# Shaping an antibody Fv against the RRM domain of mitochondrial escape protein 2

A phenylalanine on a β-strand, with leucines nearby, marks the site studied here on the RRM domain of mitochondrial escape protein 2 from *Chaetomium globosum*. All structures and binding outcomes below are computed predictions, not laboratory measurements.

Target sequence: SRLKIEFVPAKNSEPPTELSQESLYSLFRRYGKISDITSQAPDSKVLPKFAYVDFVLVRDAILARNCIHGFVLQEEGSKSLTRLRLSYEQR

Starting Fv: VH: QVQLVQSGAEVKKPGASVKVSCKAFGYTFTDYAFHWVRQAPGQGLEWVGWIHFEYGIKNYAQKFQGRVTMTRDTSISTAYMELSRLRSDDTAVYYCARGKPSRVEDVIWGQGTMVTVSS VL: DIQMTQSPSSVSASVGDRVTIACRASESTLGVKNWYQQRPGKAPQLLIYAASNLQSGVPSRFSGSGSGTDFTLTINSLQPEDFATYYCQQLYLWLMTFGGGTKLEIK

This is the structural model for those sequences.
Amino acid sequence: SRLKIEFVPAKNSEPPTELSQESLYSLFRRYGKISDITSQAPDSKVLPKFAYVDFVLVRDAILARNCIHGFVLQEEGSKSLTRLRLSYEQR
Amino acid sequence: QVQLVQSGAEVKKPGASVKVSCKAFGYTFTDYAFHWVRQAPGQGLEWVGWIHFEYGIKNYAQKFQGRVTMTRDTSISTAYMELSRLRSDDTAVYYCARGKPSRVEDVIWGQGTMVTVSS
Amino acid sequence: DIQMTQSPSSVSASVGDRVTIACRASESTLGVKNWYQQRPGKAPQLLIYAASNLQSGVPSRFSGSGSGTDFTLTINSLQPEDFATYYCQQLYLWLMTFGGGTKLEIK
């Protein structure tokens, strides 16, 4: 019940903004109980940037992906847009 | 070129139901969402609800819970909105709008359907 | 529930004027903030998306700005064809929320 959330560009030349753990919790908690949120280390060079959101129930992870995958969002205070690319992942 | 064509105007009595259709012509991916937005004469835009075209997941504005049903038929690229127990204050133009979650600028609106509720 | 409060409700201005329309969200969200133009008898048309991006075909005299809860639409050199009603709108995932609208009247 682990979702990988990749932060990909919404517009071709602008770098995406990562969502904070607070924003990820706020966004995903409506779909079910969250057991953990894991972010990359701040100095990671892995691209695209990503985070994990772990749901207690698999059905909640499925609903969350179906409702959020591919959406464009904008973090408060950011001028950049971010498109979310969600996939399922084993822990 | 994609366009949305809505069903024709309706005149209904209070207590009746109305079902408005919205057919997409041209190339439409199943990852689109269809929104319904209404506008009473001289008033602003009011969101009624949304249905995901492929998955059928739907949400309605709280004001319409229990009176609205949104459906779709993917084989004919058509979304529907049915509003029951009509009242005079349901008189409005009902628009469908198709949005793509990954490209917010990729939005298409239908021409609108006038629904008049009068005794 | 998120509310979008738009001001003014109407404005009367002359050709060439600079007009600014304000929109305030009741709370900050991850939603994308958009502006729509609606001419009488026509469907709304997307004018500005994601606060500051002009939709294809929109003249450069239109601009948008803002972040958090406060957003503005500016028309820098009002033209006669700009007579319309303008709506701010938030798109938060599946949820559309509209402001009350601003009717722009050209003197």
């Amino acid at each position: 019940s682990r979702l990988k959330i990749e932060f990909v560009p919404a517009k071709n030349s602008e770098p995406p903004t990562e969502l904070s753990q607070e924003s990820l919790y706020s966004l995903f908690r409506r779909y079910g109980k969250i057991s953990d949120i894991t972010s990359q280390a701040p100095d990671s060079k892995v691209l695209p940037k990503f985070a994990y959101v772990d749901f207690v129930l698999v059905r909640d992870a499925i609903l969350a992906r179906n409702c959020i995958h591919g959406f464009v969002l904008q973090e408060e205070g950011s001028k950049s847009l971010t498109r979310l690319r969600l996939s399922y992942e084993q822990r | 070129q994609v366009q949305l064509v809505q069903s024709g105007a309706e005149v209904k009595k209070p207590g009746a139901s109305v079902k408005v259709s919205c057919k997409a012509f041209g190339y439409t991916f199943t990852d689109y969402a269809f929104h319904w937005v209404r506008q009473a004469p001289g008033q602003g835009l009011e969101w009624v609800g949304w249905i995901h075209f492929e998955y059928g997941i739907k949400n309605y504005a709280q004001k319409f819970q229990g009176r609205v049903t949104m459906t779709r038929d993917t084989s004919i690229s058509t979304a529907y909105m049915e509003l029951s127990r009509l009242r005079s204050d349901d008189t409005a133009v009902y628009y469908c709008a198709r949005g793509k979650p990954s490209r917010v600028e990729d939005v298409i609106w239908g021409q609108g359907t006038m629904v008049t509720v009068s005794s | 529930d998120i509310q979008m409060t738009q001001s003014p409700s109407s404005v009367s201005a002359s050709v060439g004027d600079r007009v600014t329309i304000a929109c305030r969200a009741s709370e900050s969200t991850l939603g994308v903030k958009n502006w729509y133009q609606q001419r009488p008898g026509k469907a709304p048309q997307l004018l500005i998306y994601a606060a500051s991006n002009l939709q294809s075909g929109v003249p450069s005299r239109f601009s948008g700005s803002g972040s958090g809860t406060d957003f503005t639409l500016t028309i820098n050199s009002l033209q006669p064809e700009d007579f319309a009603t303008y709506y701010c709108q938030q798109l938060y995932l599946w949820l559309m929320t509209f402001g009350g609208g601003t009717k722009l009247e050209i003197k």

Numbering is sequential along each chain. H: and L: mark the antibody's heavy and light chains, and target residues have no prefix.

In the starting design, the first lead, H:P101 and L:L93 rest against that phenylalanine, F71. The backbones of CDR-H3 and CDR-L1 form hydrogen bonds with G70, V72 and Q74, while CDR-H2 meets the helical residues N66 and C67.

## 1. Positions L:29 and L:93

With T to R at position L:29 and L to G at position L:93, computed binding goes down. L:T29 in CDR-L1 only grazes Q74, whereas L:L93 in CDR-L3 covers L27 and F71. The variant cannot be placed reliably. Losing the leucine's hydrophobic surface is a plausible cause, but the edits are not separated.

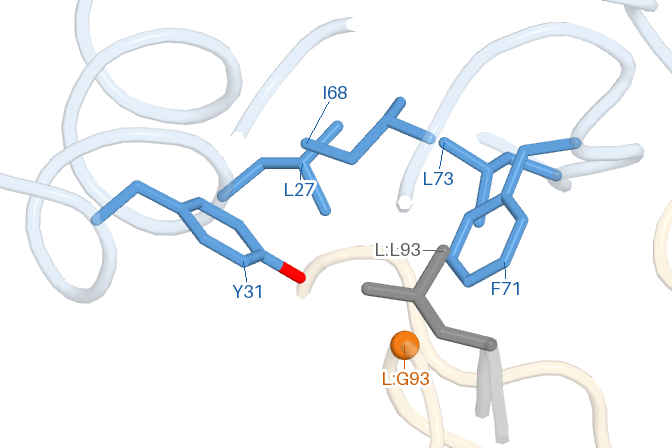
L to G at position L:93, with the old side chain in gray, the new residue in orange and target residues, including L27 and F71, in blue. The close-ups each come from a single predicted structure, whose polar contacts are dashed; the text counts only contacts that most of the models share.

## 2. Position H:52

Changing H to K at position H:52 gives a poorer predicted binder. This CDR-H2 histidine has no stable target contact, and the lysine variant has no dependable pose, so contacts do not explain the loss.

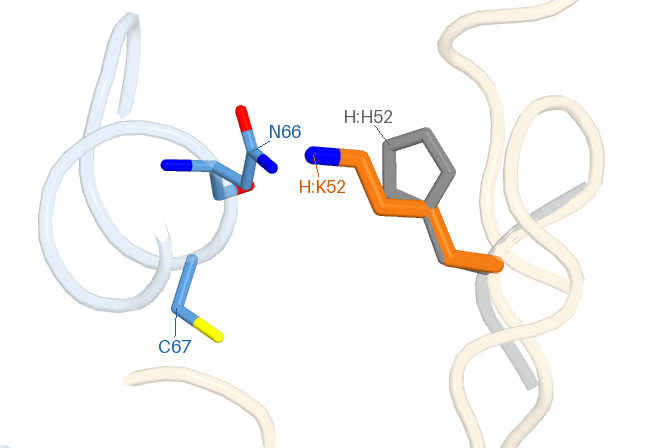
H to K at position H:52 near N66 and C67, with the variant laid onto the earlier pose.

## 3. Position L:93

The edit L to R at position L:93 lowers computed binding. Leucine fits against L27 and F71, while arginine leaves the docking uncertain. A charged group is probably costly to bury on this nonpolar patch.

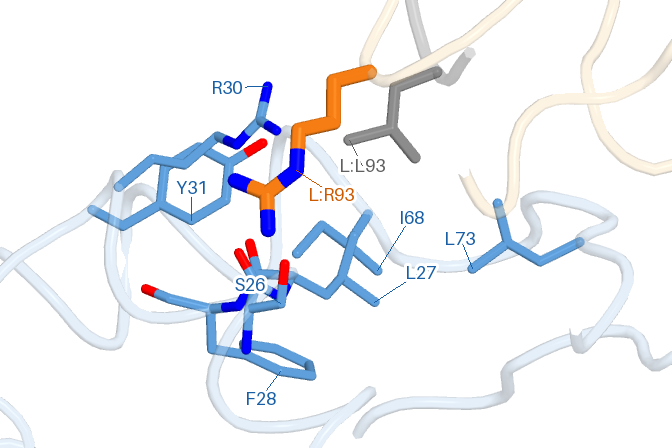
L to R at position L:93, overlaid on the earlier pose near L27, R30 and Y31.

## 4. Position H:102

After S to L at position H:102, computed binding falls. The CDR-H3 serine lies against G70, backbone bonded to backbone, and no clear pose emerges with leucine. So close an approach may depend on the residue's size and backbone preferences.

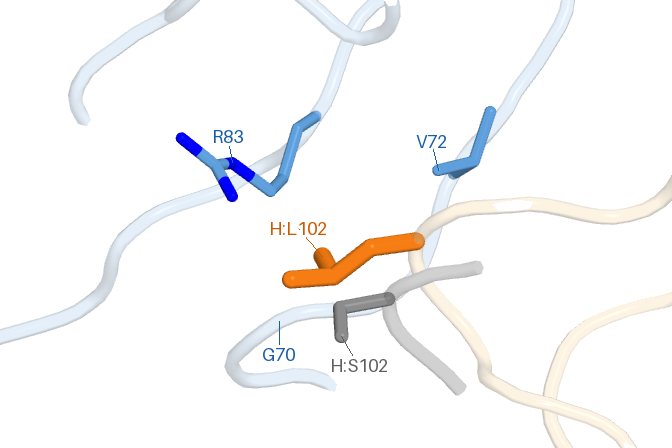
S to L at position H:102 beside G70, V72 and R83.

## 5. Position H:55

Y to F at position H:55 leaves computed binding about level, and the current lead stays. The CDR-H2 tyrosine touches N66. Phenylalanine makes no lasting contact, although L:V32 gains one with L73. The hydroxyl appears to matter little in this background.

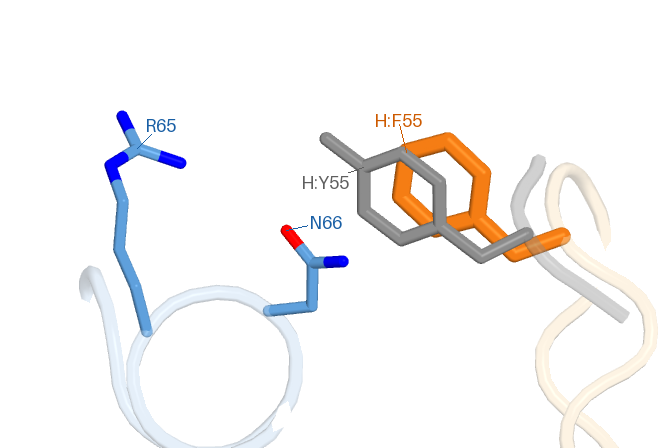
Y to F at position H:55 beside R65 and N66.

## 6. Positions L:53 and L:92

Combining N to E at position L:53 with Y to E at position L:92 yields a poorer predicted binder. In the current lead, L:N53 in CDR-L2 hydrogen-bonds to K11, and L:Y92 in CDR-L3 lies on L27 and L73. The variant's placement is unresolved. A carboxylate probably suits those leucines badly, though either edit could contribute.

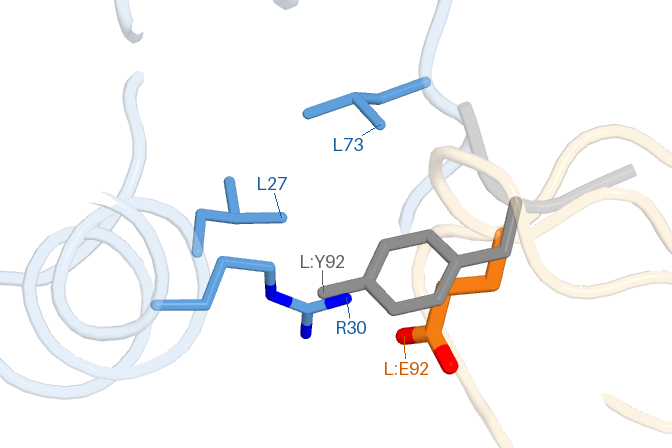
Y to E at position L:92 with L27, R30 and L73.

## 7. Positions H:102 and L:53

S to G at position H:102, together with N to D at position L:53, sends computed binding down. The original residues bond to G70 and K11, respectively, and the new complex is too uncertain to read. Glycine may loosen CDR-H3, but its effect cannot be told from the aspartate's.

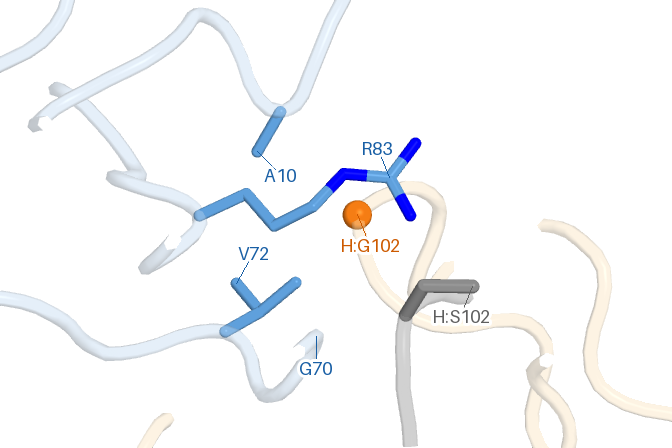
S to G at position H:102 with A10, G70, V72 and R83.

## 8. Position H:102

With S to N at position H:102, the Fv is a poorer predicted binder. No trustworthy pose replaces the serine's fit against G70. Since both leucine and asparagine lose, polarity alone seems insufficient, and serine's compact shape may be what counts.

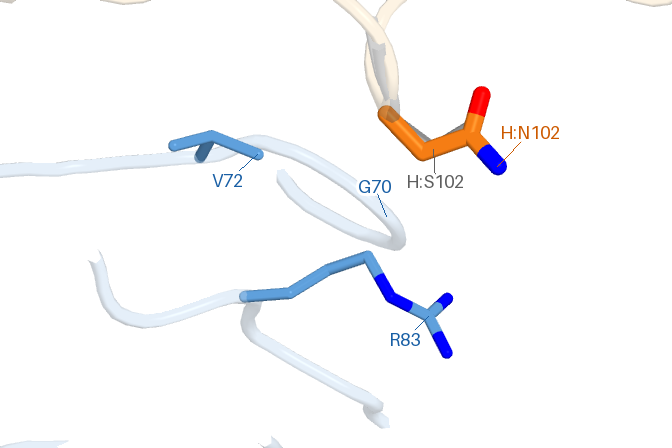
S to N at position H:102 near G70, V72 and R83.

## 9. Positions H:99 and L:51

G to L at position H:99 and A to L at position L:51 together raise computed binding, and both enter the current lead. Neither original residue holds a target contact. L:L51 in CDR-L2 now reaches Q74, while H:L99 in CDR-H3 still has no steady partner. Elsewhere, H:W50 gains F71, L:V32 gains L73 and L81, and H:Y55 leaves N66. The added bulk may settle the loops differently, but neither edit can be credited alone.

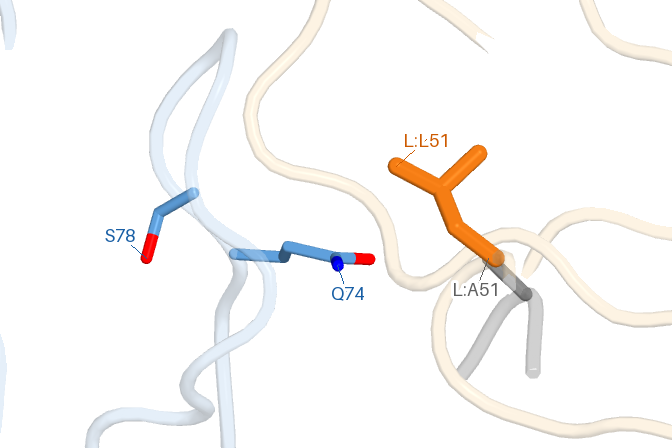
A to L at position L:51 beside Q74 and S78.

## 10. Position L:50

A to I at position L:50 reduces computed binding. The CDR-L2 alanine touches L81 and bonds to Q74 through its backbone, whereas the isoleucine variant docks without confidence. A branched side chain probably crowds this close fit.

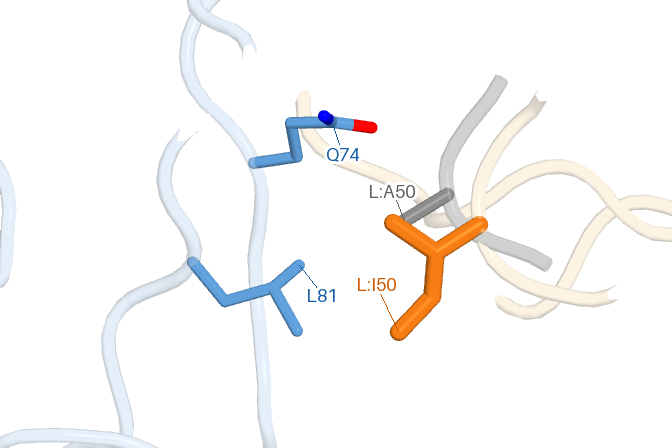
A to I at position L:50 with Q74 and L81.

## 11. Position L:53

Made alone, N to E at position L:53 gives a better predicted binder and is carried forward. The asparagine by now only brushes K79, and glutamate has no persistent contact, so direct contacts do not explain the gain. Longer-range attraction to K11 and K79 is possible. The result points to the L:92 edit as the liability in trial 6, although the background differs.

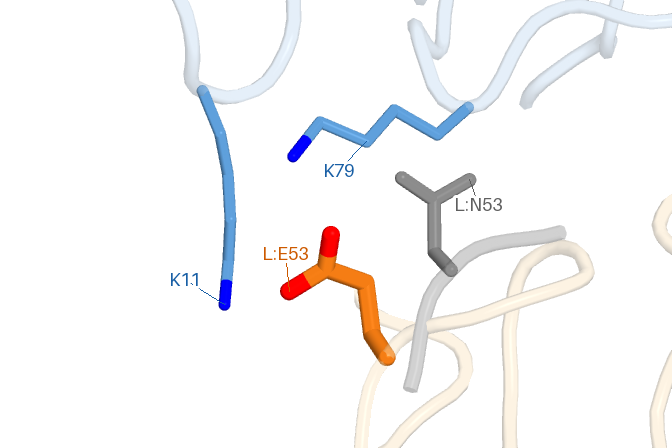
N to E at position L:53 with K11 and K79.

## 12. Position H:52

With H to R at position H:52, computed binding goes up sharply, and the edit joins the current lead. Histidine scarcely reaches N66, but arginine hydrogen-bonds to the backbone of N66, C67 and H69. H:I57 also gains L63, and L:L30 gains T17.

Here a target helix ends, and such ends typically expose carbonyl oxygens. Arginine's broad guanidinium group can bridge them in a way that lysine's amine cannot easily match. This may explain why positive charge alone does not help in trial 2, albeit in an earlier background.

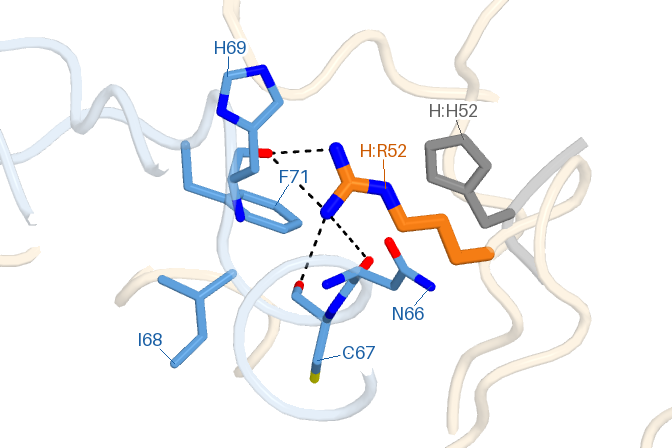
H to R at position H:52 with N66, C67, H69 and F71.

## 13. Position H:57

I to D at position H:57 makes a far poorer predicted binder. The CDR-H2 isoleucine lies along L63, N66 and C67, while aspartate holds none of them. H:R52 loses its bonds to C67 and H69, and H:Y55 its bond to R65, despite gains elsewhere at V72 and L19. Nonpolar packing here probably steadies the loop's hydrogen bonds.

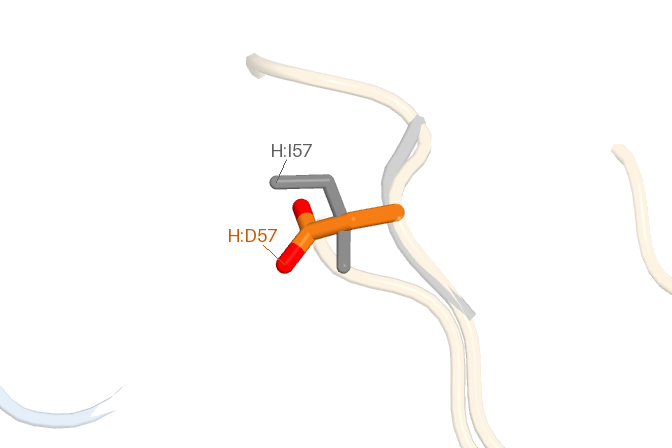
I to D at position H:57, with the old binder laid onto the new pose.

## 14. Positions H:52 and H:59

R to E at position H:52, paired with N to D at position H:59, drives computed binding steeply down. The arginine's bonds to the target backbone vanish, as does the faint contact of H:N59 with C67. H:W50 and H:Y55 also lose their partners. Glutamate cannot donate hydrogen bonds to carbonyls, a likely cause, though the aspartate's share is unknown.

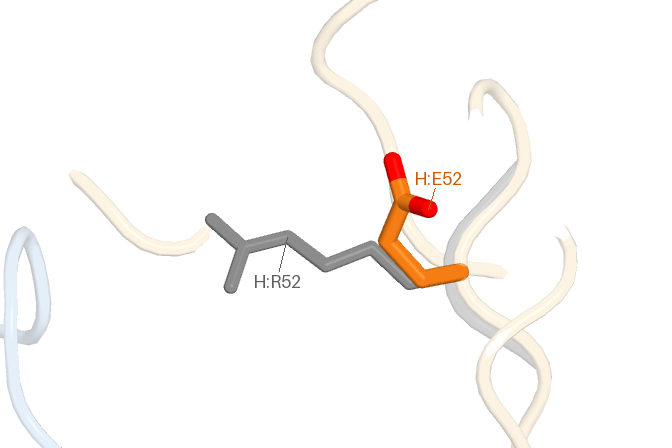
R to E at position H:52, with the old binder superposed on the new pose.

## 15. Position H:50

After W to Y at position H:50, the Fv is a much poorer predicted binder. The CDR-H2 tryptophan rests on F71, but tyrosine finds no stable contact. H:I57 slips off L63 and C67, and H:R52 loses its bond to C67. The larger indole ring seems needed to reach F71 and support its neighbours.

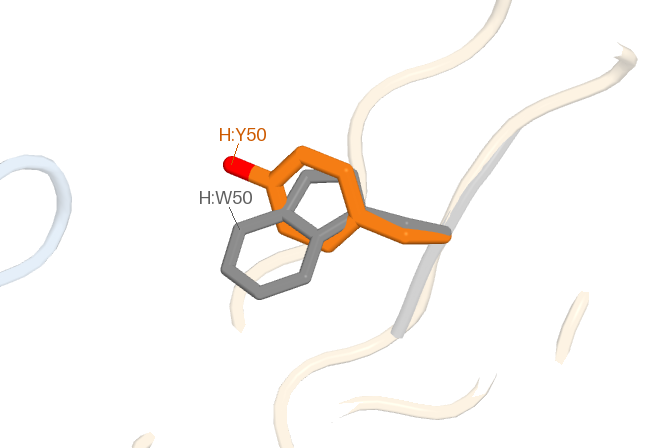
W to Y at position H:50, with the old binder overlaid on the new pose.

## The resulting design and the site's preferences

The best design is the lead from trial 12, a far better predicted binder than the start, with a confidently modelled interface. It carries H to R at position H:52, G to L at position H:99, A to L at position L:51 and N to E at position L:53.

Final Fv: VH: QVQLVQSGAEVKKPGASVKVSCKAFGYTFTDYAFHWVRQAPGQGLEWVGWIRFEYGIKNYAQKFQGRVTMTRDTSISTAYMELSRLRSDDTAVYYCARLKPSRVEDVIWGQGTMVTVSS VL: DIQMTQSPSSVSASVGDRVTIACRASESTLGVKNWYQQRPGKAPQLLIYALSELQSGVPSRFSGSGSGTDFTLTINSLQPEDFATYYCQQLYLWLMTFGGGTKLEIK

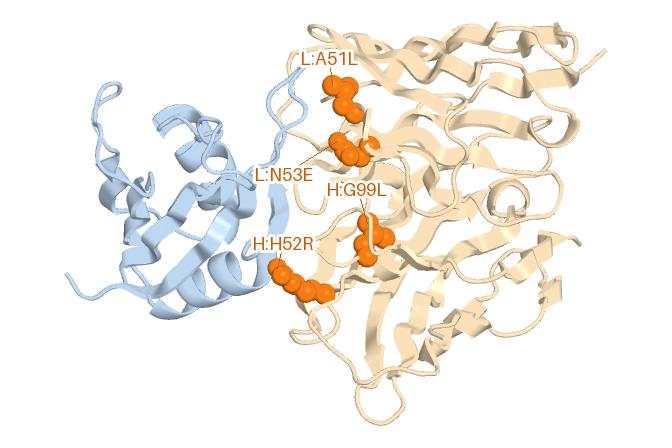
The whole final complex, with the target in pale blue, the binder in pale orange and side chains that differ from the start as orange spheres.

The predictions favor a hydrophobic enclosure of F71 by H:W50, H:P101 and L:L93, extended over L73 by L:Y92 and L:L30. At the helix end they favor arginine at H:52 to bond with the target backbone, supported by nonpolar H:I57. Where the binder's backbone meets G70 and Q74, they favor the small residues H:S102 and L:A50. Glutamate helps at the peripheral position L:53, as do leucines at H:99 and L:51, tested only as a pair.

They disfavor charge at the packing positions L:93 and H:57, and probably L:92, as well as extra bulk at H:102 or L:50, tyrosine at H:50, and lysine or, probably, glutamate at H:52.